# Fitting a minibinder to a Bacillales acyl-CoA thioesterase

The site on this acyl-CoA thioesterase from Bacillales posed a mixed chemical problem. Its strands carried aliphatic side chains alongside charged ones, a helix presented tyrosines and a proline, and the nearby loops exposed lysines and polar backbone groups. A binder had to cover the greasy parts without leaving the polar ones buried and unpaired.

Target sequence: MLNHEWRMKVRFGETDAAGIVFYPNYYKWMDQATHELMLAAGFSTRKLMEENVGLPLLEANCRFREPLRFDDEVKVVSSIEEVKTKVIRIAHRFYREETLIAEGYEVRVWAVFQSGALKADALPDALRQRLLS

Starting minibinder, 93 residues: EELVNVVDAFDDDPDVANAIIAAGYEVMREAVRTGERITVVDARNEERGITVRAKAVQRGDYGFVHMDVRFPDKDGEPRRLEIESIFFPDQVQ

Co-folded model of the target and the binder:
Amino acid sequence: MLNHEWRMKVRFGETDAAGIVFYPNYYKWMDQATHELMLAAGFSTRKLMEENVGLPLLEANCRFREPLRFDDEVKVVSSIEEVKTKVIRIAHRFYREETLIAEGYEVRVWAVFQSGALKADALPDALRQRLLS
Amino acid sequence: EELVNVVDAFDDDPDVANAIIAAGYEVMREAVRTGERITVVDARNEERGITVRAKAVQRGDYGFVHMDVRFPDKDGEPRRLEIESIFFPDQVQ
Repeated sequence: MLNHEWRMKVRFGETDAAGIVFYPNYYKWMDQATHELMLAAGFSTRKLMEENVGLPLLEANCRFREPLRFDDEVKVVSSIEEVKTKVIRIAHRFYREETLIAEGYEVRVWAVFQSGALKADALPDALRQRLLS
Repeated sequence: EELVNVVDAFDDDPDVANAIIAAGYEVMREAVRTGERITVVDARNEERGITVRAKAVQRGDYGFVHMDVRFPDKDGEPRRLEIESIFFPDQVQ
């Protein structure tokens, strides 16, 4: 199944007064990591927007092992764990150097925006094949 | 009622899937529109016997959504699904 690696650096605005990353930012990073993985699969965010497609988030969770601080360099490893007809499950693991500092997952649905509403739809066969590769 | 997971429930029943998506967007959009700390939306598909109670709790720059979904499965047996997620008000359309 498809894996993807995304590297980023903790910005000052992502930290609280104690200098530690404020936890909702991990969820923002998982969202960005999913967009990076989708781009690597040939389905850029721009392409999805042009086709009126979204990946609404049905469920997300993250467990924190160690704090991150301003200027920490982080590697996010994203792995496809499950591909259903309409739904994908994506795991994200956050590393500082070789230390696992956090891990979580997202469950997302392929949905098409039509007539003012989002409706679930089957993953395109091309995308499905890329995620399973 | 037996508790099920979201992945299976979503793939098995398009009416359940659409009810979840609709309720989730409605509760988030209403929370952003009013600015209230807590917003609750109850949604039903009466023909199918599907109910969704969606609750958004806003914490300034972020919020949480909890959904309690109840529906009959393909054999008519009552099932329950709980969903918890996070949202960012500035990203809600």

The binder met this surface with helices 1 and 2, strands 3 and 4, and the loop after strand 4. Each mutant was made from the best design so far and compared with it. All structures and effects described here came from computation, and none was measured in an experiment.

## The two helices and the aromatic patch

The first mutant combined D8N, Y62G and F64Y, and it ranked far worse than the start. Binder D8 had formed a salt bridge with target K84, while binder Y62 had covered target F22, Y23 and P24, with binder F64 also against Y23. The mutant could not be placed reliably on the target. Losing both a charge pair and an aromatic ring was a plausible cause, but the three mutations could not be separated.

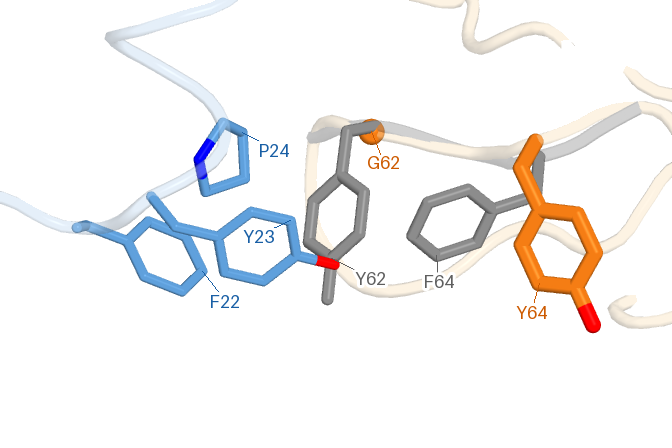
Y62G and F64Y laid onto the earlier design's pose near target F22, Y23 and P24, with old side chains gray, new ones orange and target residues blue. Each close-up shows one of several predicted models, with close polar atoms joined by dashes; the description keeps to bonds found in a majority of the models.

G24R, in helix 2, was predicted to destabilize the complex severely. The glycine had made no consistent contact with the target, and the mutant had no dependable binding mode, so the contacts did not explain the result. Possibly the position had no room for a long, charged side chain.

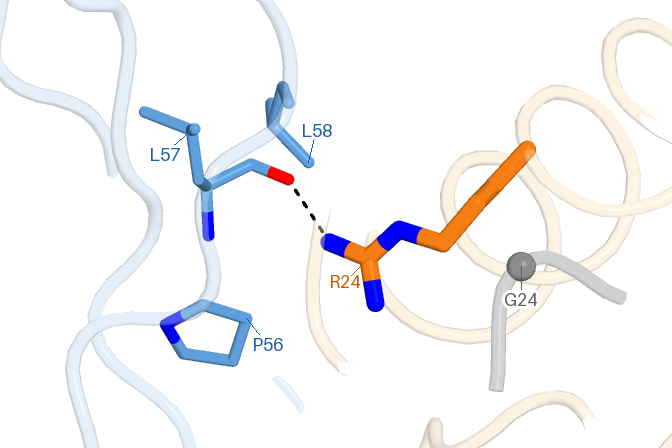
Binder G24R with target P56, L57 and L58.

With F10W in helix 1, the binder was predicted to bind more weakly. The phenylalanine had rested among target L58, V87, V109 and A120, an entirely nonpolar group. Tryptophan left the binder's placement uncertain, which suggested that the larger indole did not fit this space, hydrophobic though it was.

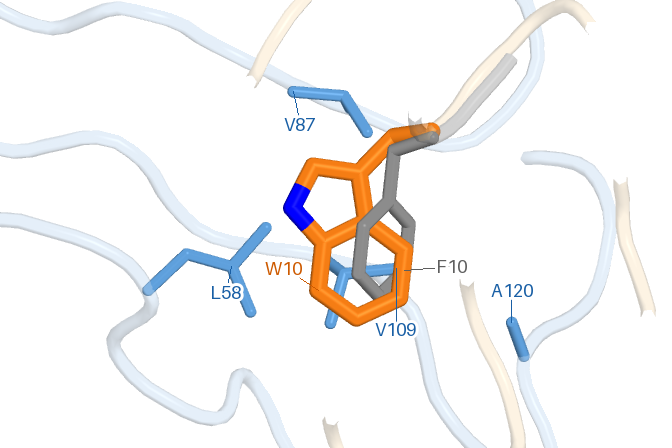
Binder F10W among target L58, V87, V109 and A120.

Combining D8S, F10W and F88M gave a mutant that underperformed badly in silico. Besides repeating the tryptophan, it removed the charge paired with target K84 and the loop phenylalanine that had lain against target P24, Y27 and K28. No trustworthy complex emerged. The drop exceeded that of F10W alone, so D8S, F88M or both probably added to the cost.

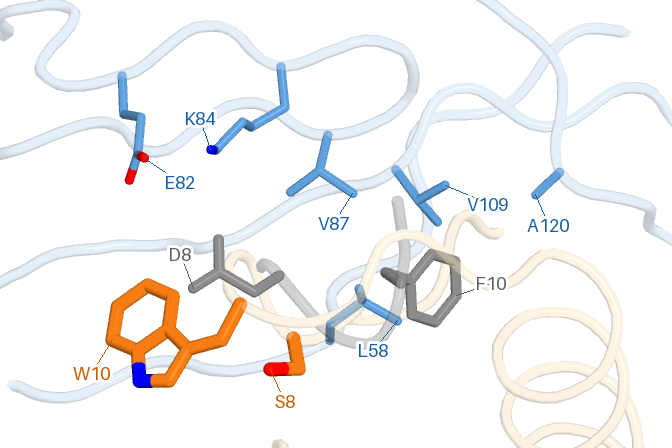
F10W and D8S laid onto the earlier design's pose, with target L58, E82, K84, V87, V109 and A120.

The modelled interface deteriorated sharply with D11L in helix 1. The aspartate had sat against target K84 and T85, hydrogen bonding to T85 and to the backbone of T85 and K86. A carboxylate is well suited to accepting bonds from a loop's amides, whereas a leucine side chain can accept none. That likely explained why the mutant found no convincing position.

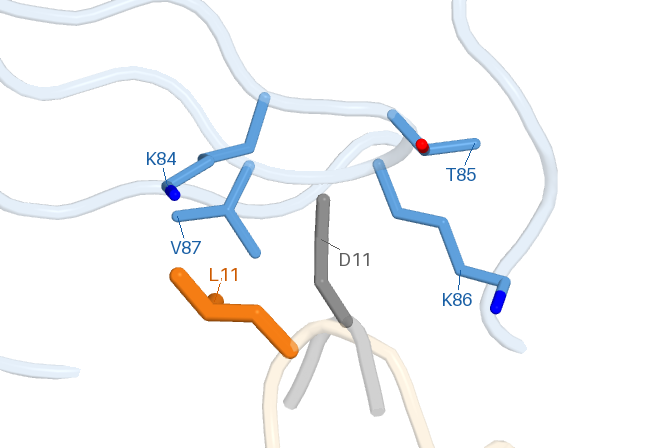
D11L laid onto the earlier design's pose beside target K84, T85, K86 and V87.

F88Q, in the loop after strand 4, ranked far worse. Target P24, Y27 and K28 had offered the phenylalanine two rings and a lysine's aliphatic stem, all good partners for a flat hydrophobe. Polar, flexible glutamine was presumably a poor substitute, and the binding geometry became uncertain.

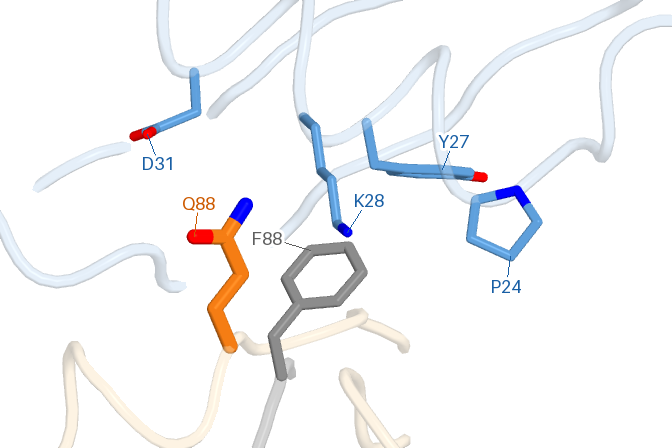
Binder F88Q with target P24, Y27, K28 and D31.

Y25N in helix 2 left predicted binding essentially unchanged. The tyrosine had leaned on target L118, while the asparagine made no lasting contact, so this piece of packing apparently contributed little. The starting sequence remained the best design so far.

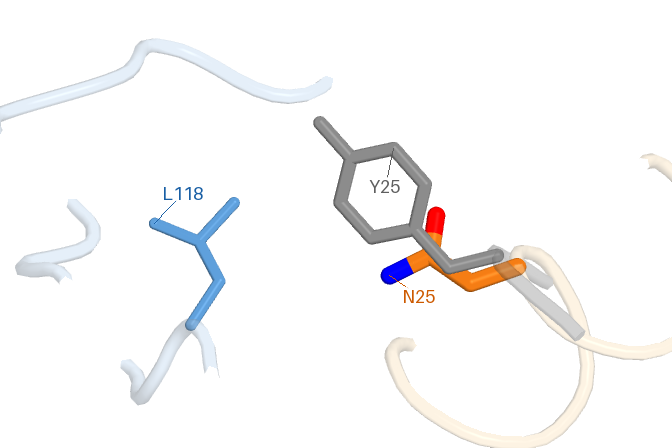
Binder Y25N next to target L118.

## The hydrophobic face and its borders

F10L, F64I and I86V together were predicted to bind much more tightly. All three side chains became smaller while staying nonpolar. Binder L10 kept only target L58 of its former partners, I64 in strand 3 just grazed target Y23, and V86 in strand 4 retained target Y27 but left P24.

Contacts shifted elsewhere too. Binder D11 gained target V87, binder P14 reached target K86, binder I21 traded target L118 and A120 for P56, and binder V6 left target L58. Less bulk may have let the whole binder settle more comfortably, although no single mutation could be credited. All three were carried forward in the new best design so far.

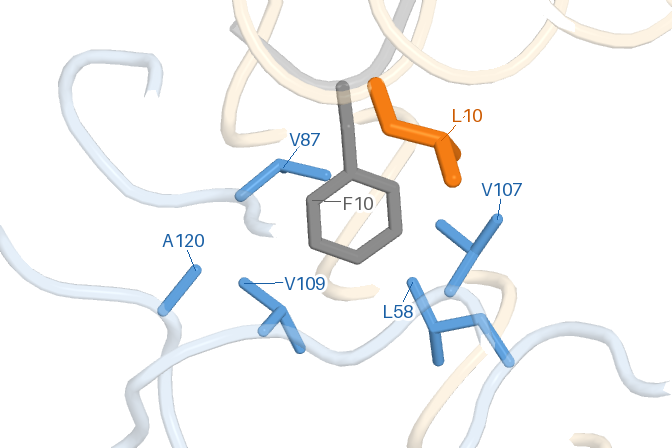
Binder F10L with target L58, V87, V107, V109 and A120.

The binder mutations V4K, E82Q and E84N made no appreciable difference to the ranking. Position 4 had no regular target partner before or after, and position 82 only brushed target E59 in either form. Position 84 in strand 4 kept its hydrogen bond to target A60. That bond joined backbone to backbone, which probably made it indifferent to this side-chain swap. The mutations were not kept.

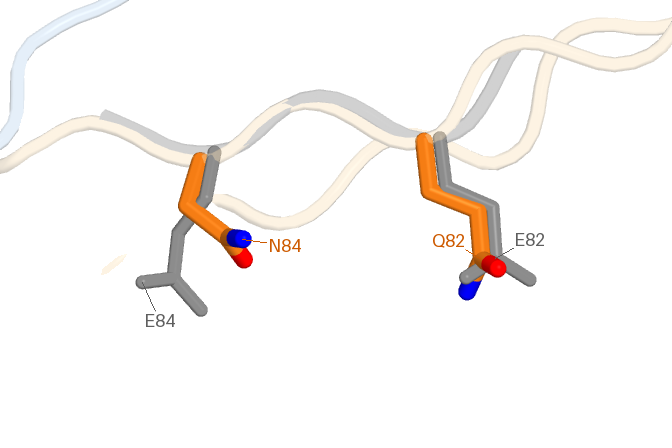
Binder E84N and E82Q, with no target residue close enough to be drawn.

A22N in helix 2 performed about as well in silico as the best design so far. Unlike the alanine, the asparagine touched target L118 and hydrogen bonded to its backbone. Binder I21 regained target L118 but lost P56, and binder P14 parted from target K86. These changes may have cancelled out, or the new bond may merely have replaced one to water. Alanine stayed.

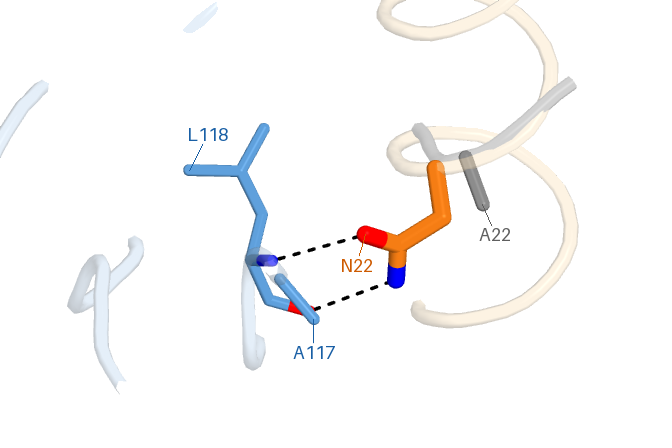
Binder A22N beside target A117 and L118.

F88L was predicted to weaken binding greatly. The leucine still reached target K28 but no longer met P24 or Y27, and binder P14 lost target K86. Together with the glutamine result, this suggested that hydrophobicity alone was insufficient here and that the breadth of the ring mattered.

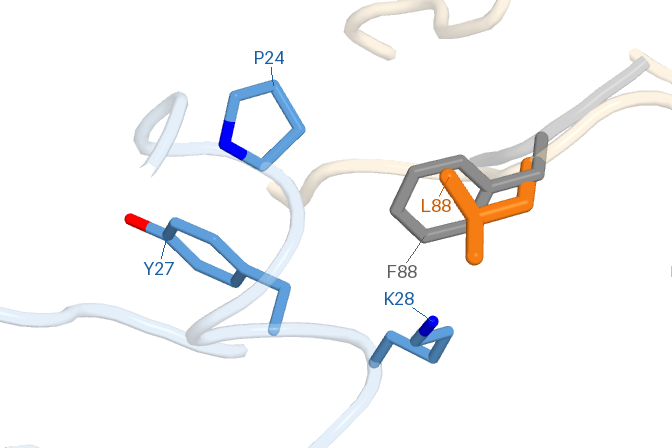
Binder F88L with target P24, Y27 and K28.

After Y62M in strand 3, the modelled interface was about as good as before. The tyrosine had covered target F22, Y23 and P24 and, in this background, hydrogen bonded to Y23. Methionine lay against target Y23, P24 and Y27 instead. Binder D61 gained a salt bridge to target K28, while binder F88 lost target P24 and binder P14 lost target K86. A flexible hydrophobe seemed an adequate replacement, but it was not carried forward.

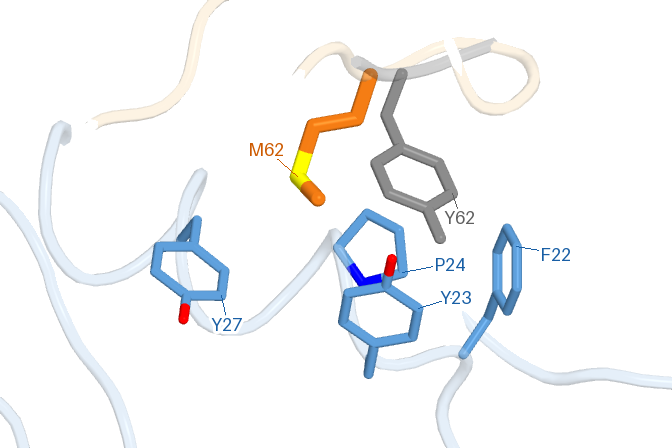
Binder Y62M against target F22, Y23, P24 and Y27.

## The helices against the target's loops and strands

D11W ranked far below the best design so far. In this background the aspartate had hydrogen bonded to the backbone of target T85, K86 and V87. Tryptophan could not reproduce those bonds and added considerable bulk, and no reliable arrangement of the two chains was found. As with leucine, the missing carboxylate was the simplest explanation.

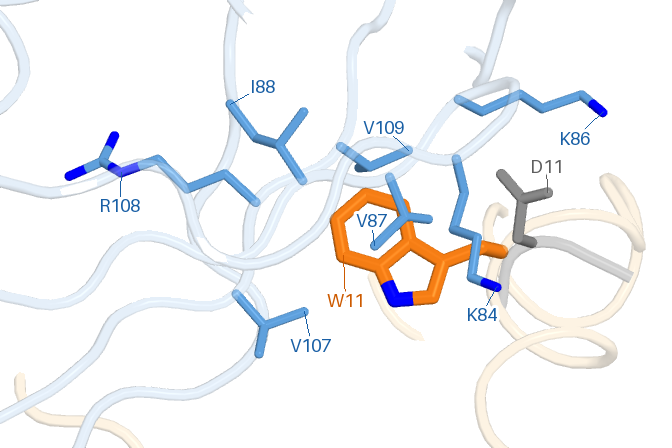
D11W laid onto the earlier design's pose, with target residues including K84, K86, V87 and V107.

A large predicted destabilization followed N18W in helix 2. The asparagine had rested on target K119 and hydrogen bonded to the backbone of target A120. With tryptophan the binder's position was poorly defined, perhaps because the bond was gone, because the ring crowded the strand, or both.

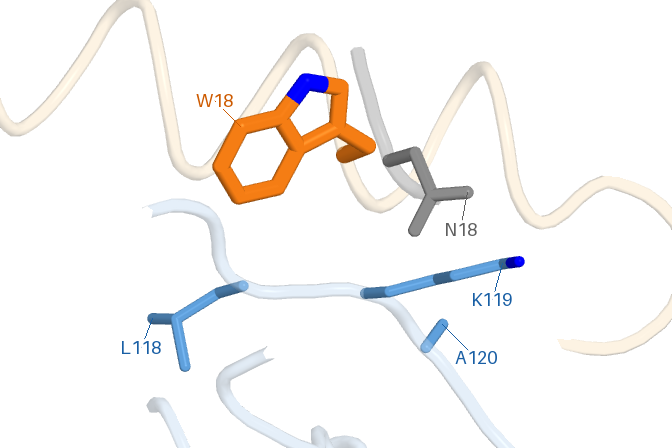
Binder N18W near target L118, K119 and A120.

I20V, also in helix 2, improved the modelled interface. The isoleucine had only skimmed target L58, yet the shorter valine packed against it. Binder V6 also picked up target E59, and binder D11 added a hydrogen bond from its own backbone to target K86. Trimming one carbon may have allowed the helices to seat more closely. This mutant became the best design so far.

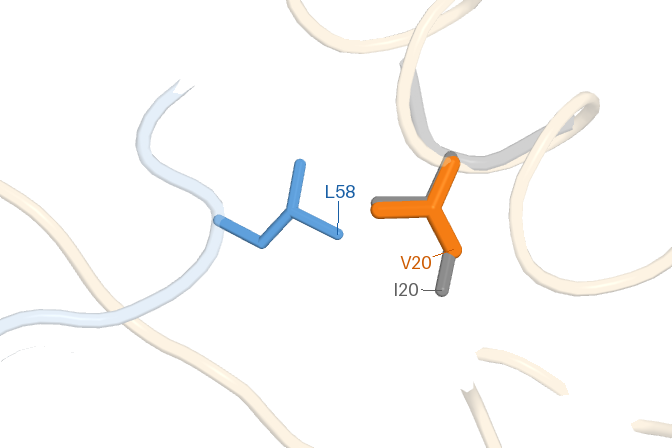
Binder I20V beside target L58.

The N18L mutant was predicted to bind far more weakly. Leucine spread over target L118, K119 and A120 but could not make the hydrogen bond to the A120 backbone. Binder I21 moved from target V109 to L118, binder Y25 lost that leucine, and the bond from the binder's D11 backbone to target K86 disappeared. Since leucine is close to asparagine in size, the lost polar bond looked a better explanation than bulk for both results at this position.

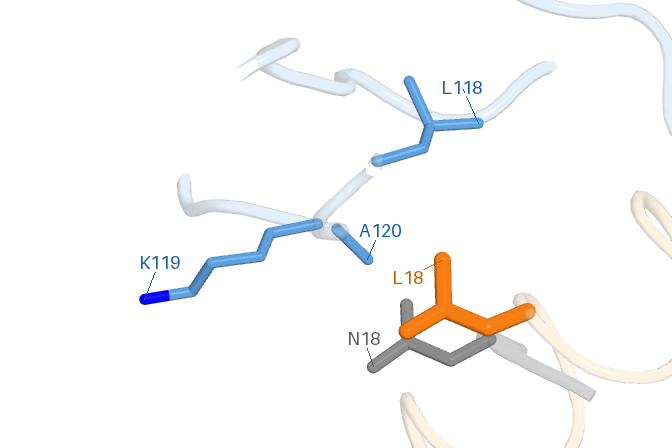
Binder N18L with target L118, K119 and A120.

## Helix 1 and strand 4

V6L, D11W and I83N in combination underperformed by a wide margin in silico. Binder V6 and I83 had both contacted target E59, and binder D11 had held the target loop around T85. The mutant gave no credible docked structure. D11W had been very damaging alone in an earlier background, so little could be inferred about the other two mutations.

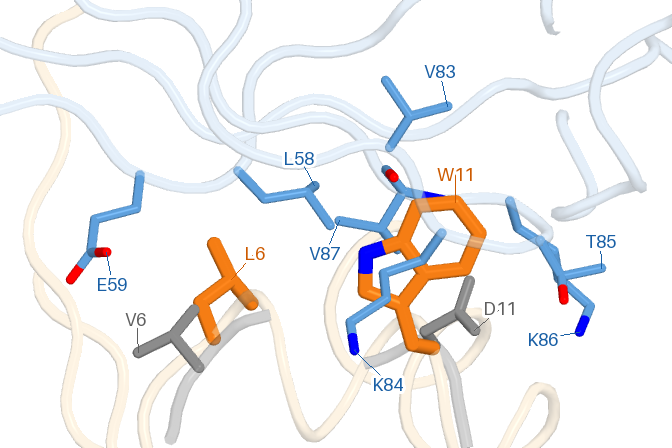
D11W and V6L laid onto the earlier design's pose, with target residues including L58, E59, K84, T85 and K86.

The mutant carrying V7I, D8E and R59F ranked worse. Binder I7 kept the valine's partners, target E82, K84, V87, R89 and V107, and binder position 59 in strand 2 made no stable contact either way. The longer E8 no longer sat close to the like charge of target E82, but it also gave up the salt bridge to target K84. Binder V20 lost target L58 as well. Extra bulk on helix 1 may have disturbed the seating, though the individual effects were unresolved.

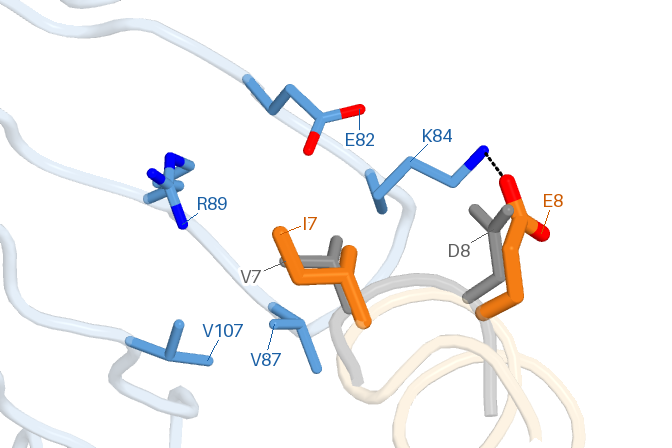
Binder V7I and D8E with target E82, K84, V87, R89 and V107.

With I83K in strand 4, the modelled interface deteriorated greatly. The lysine kept the isoleucine's contact with target E59, without forming a salt bridge, and added packing on target L58 and a hydrogen bond to its backbone. Binder I21 gained target A120, but binder V20 lost target L58 and binder V7 lost target E82 and R89. The cost of partly burying a charge beside a leucine probably outweighed the new contacts.

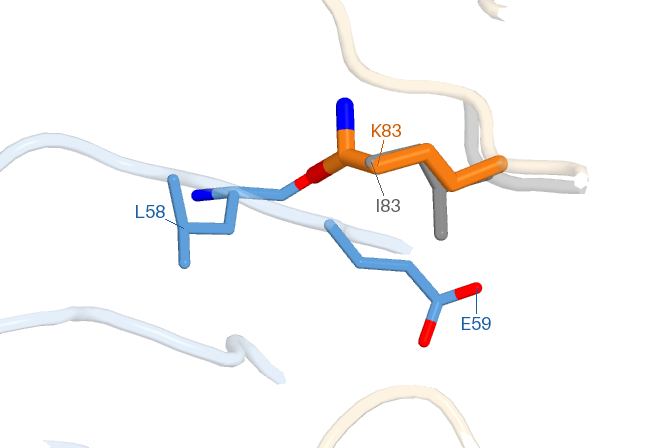
Binder I83K beside target L58 and E59.

## The whole interface

The best design overall carried F10L, I20V, F64I and I86V. It ranked far better than the start, and its interface was predicted with confidence.

Final sequence: EELVNVVDALDDDPDVANAVIAAGYEVMREAVRTGERITVVDARNEERGITVRAKAVQRGDYGIVHMDVRFPDKDGEPRRLEIESVFFPDQVQ

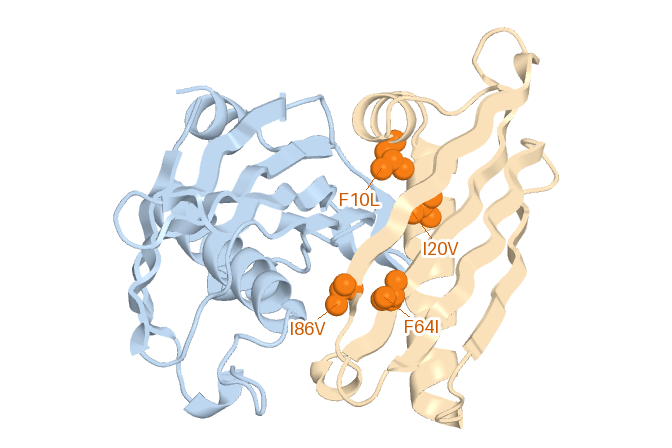
The final complex, with the target pale blue, the binder pale orange and the side chains that differ from the start as orange spheres.

The predictions favored small polar side chains where the target exposed its backbone: binder D11 against target T85 to V87, and binder N18 against target A120. Leucine and tryptophan were heavily penalized at both positions. They also favored phenylalanine at binder position 88, against the target helix bearing P24 and K28, where neither glutamine nor leucine could stand in.

Across the nonpolar surface, the models preferred compact aliphatic residues. These included binder V20 on target L58 and, as a set, binder L10, I64 and V86. Binder V7 and I21 completed that packing, and binder D8 paired with target K84, although none of these three was changed alone. There was more latitude at binder positions 4, 22, 25, 62, 82 and 84, at least for the substitutions tried.

The predictions argued against tryptophan at binder position 10, arginine at 24 and lysine at 83, and against giving up a hydrogen bond to the target's backbone in exchange for more hydrophobic contact.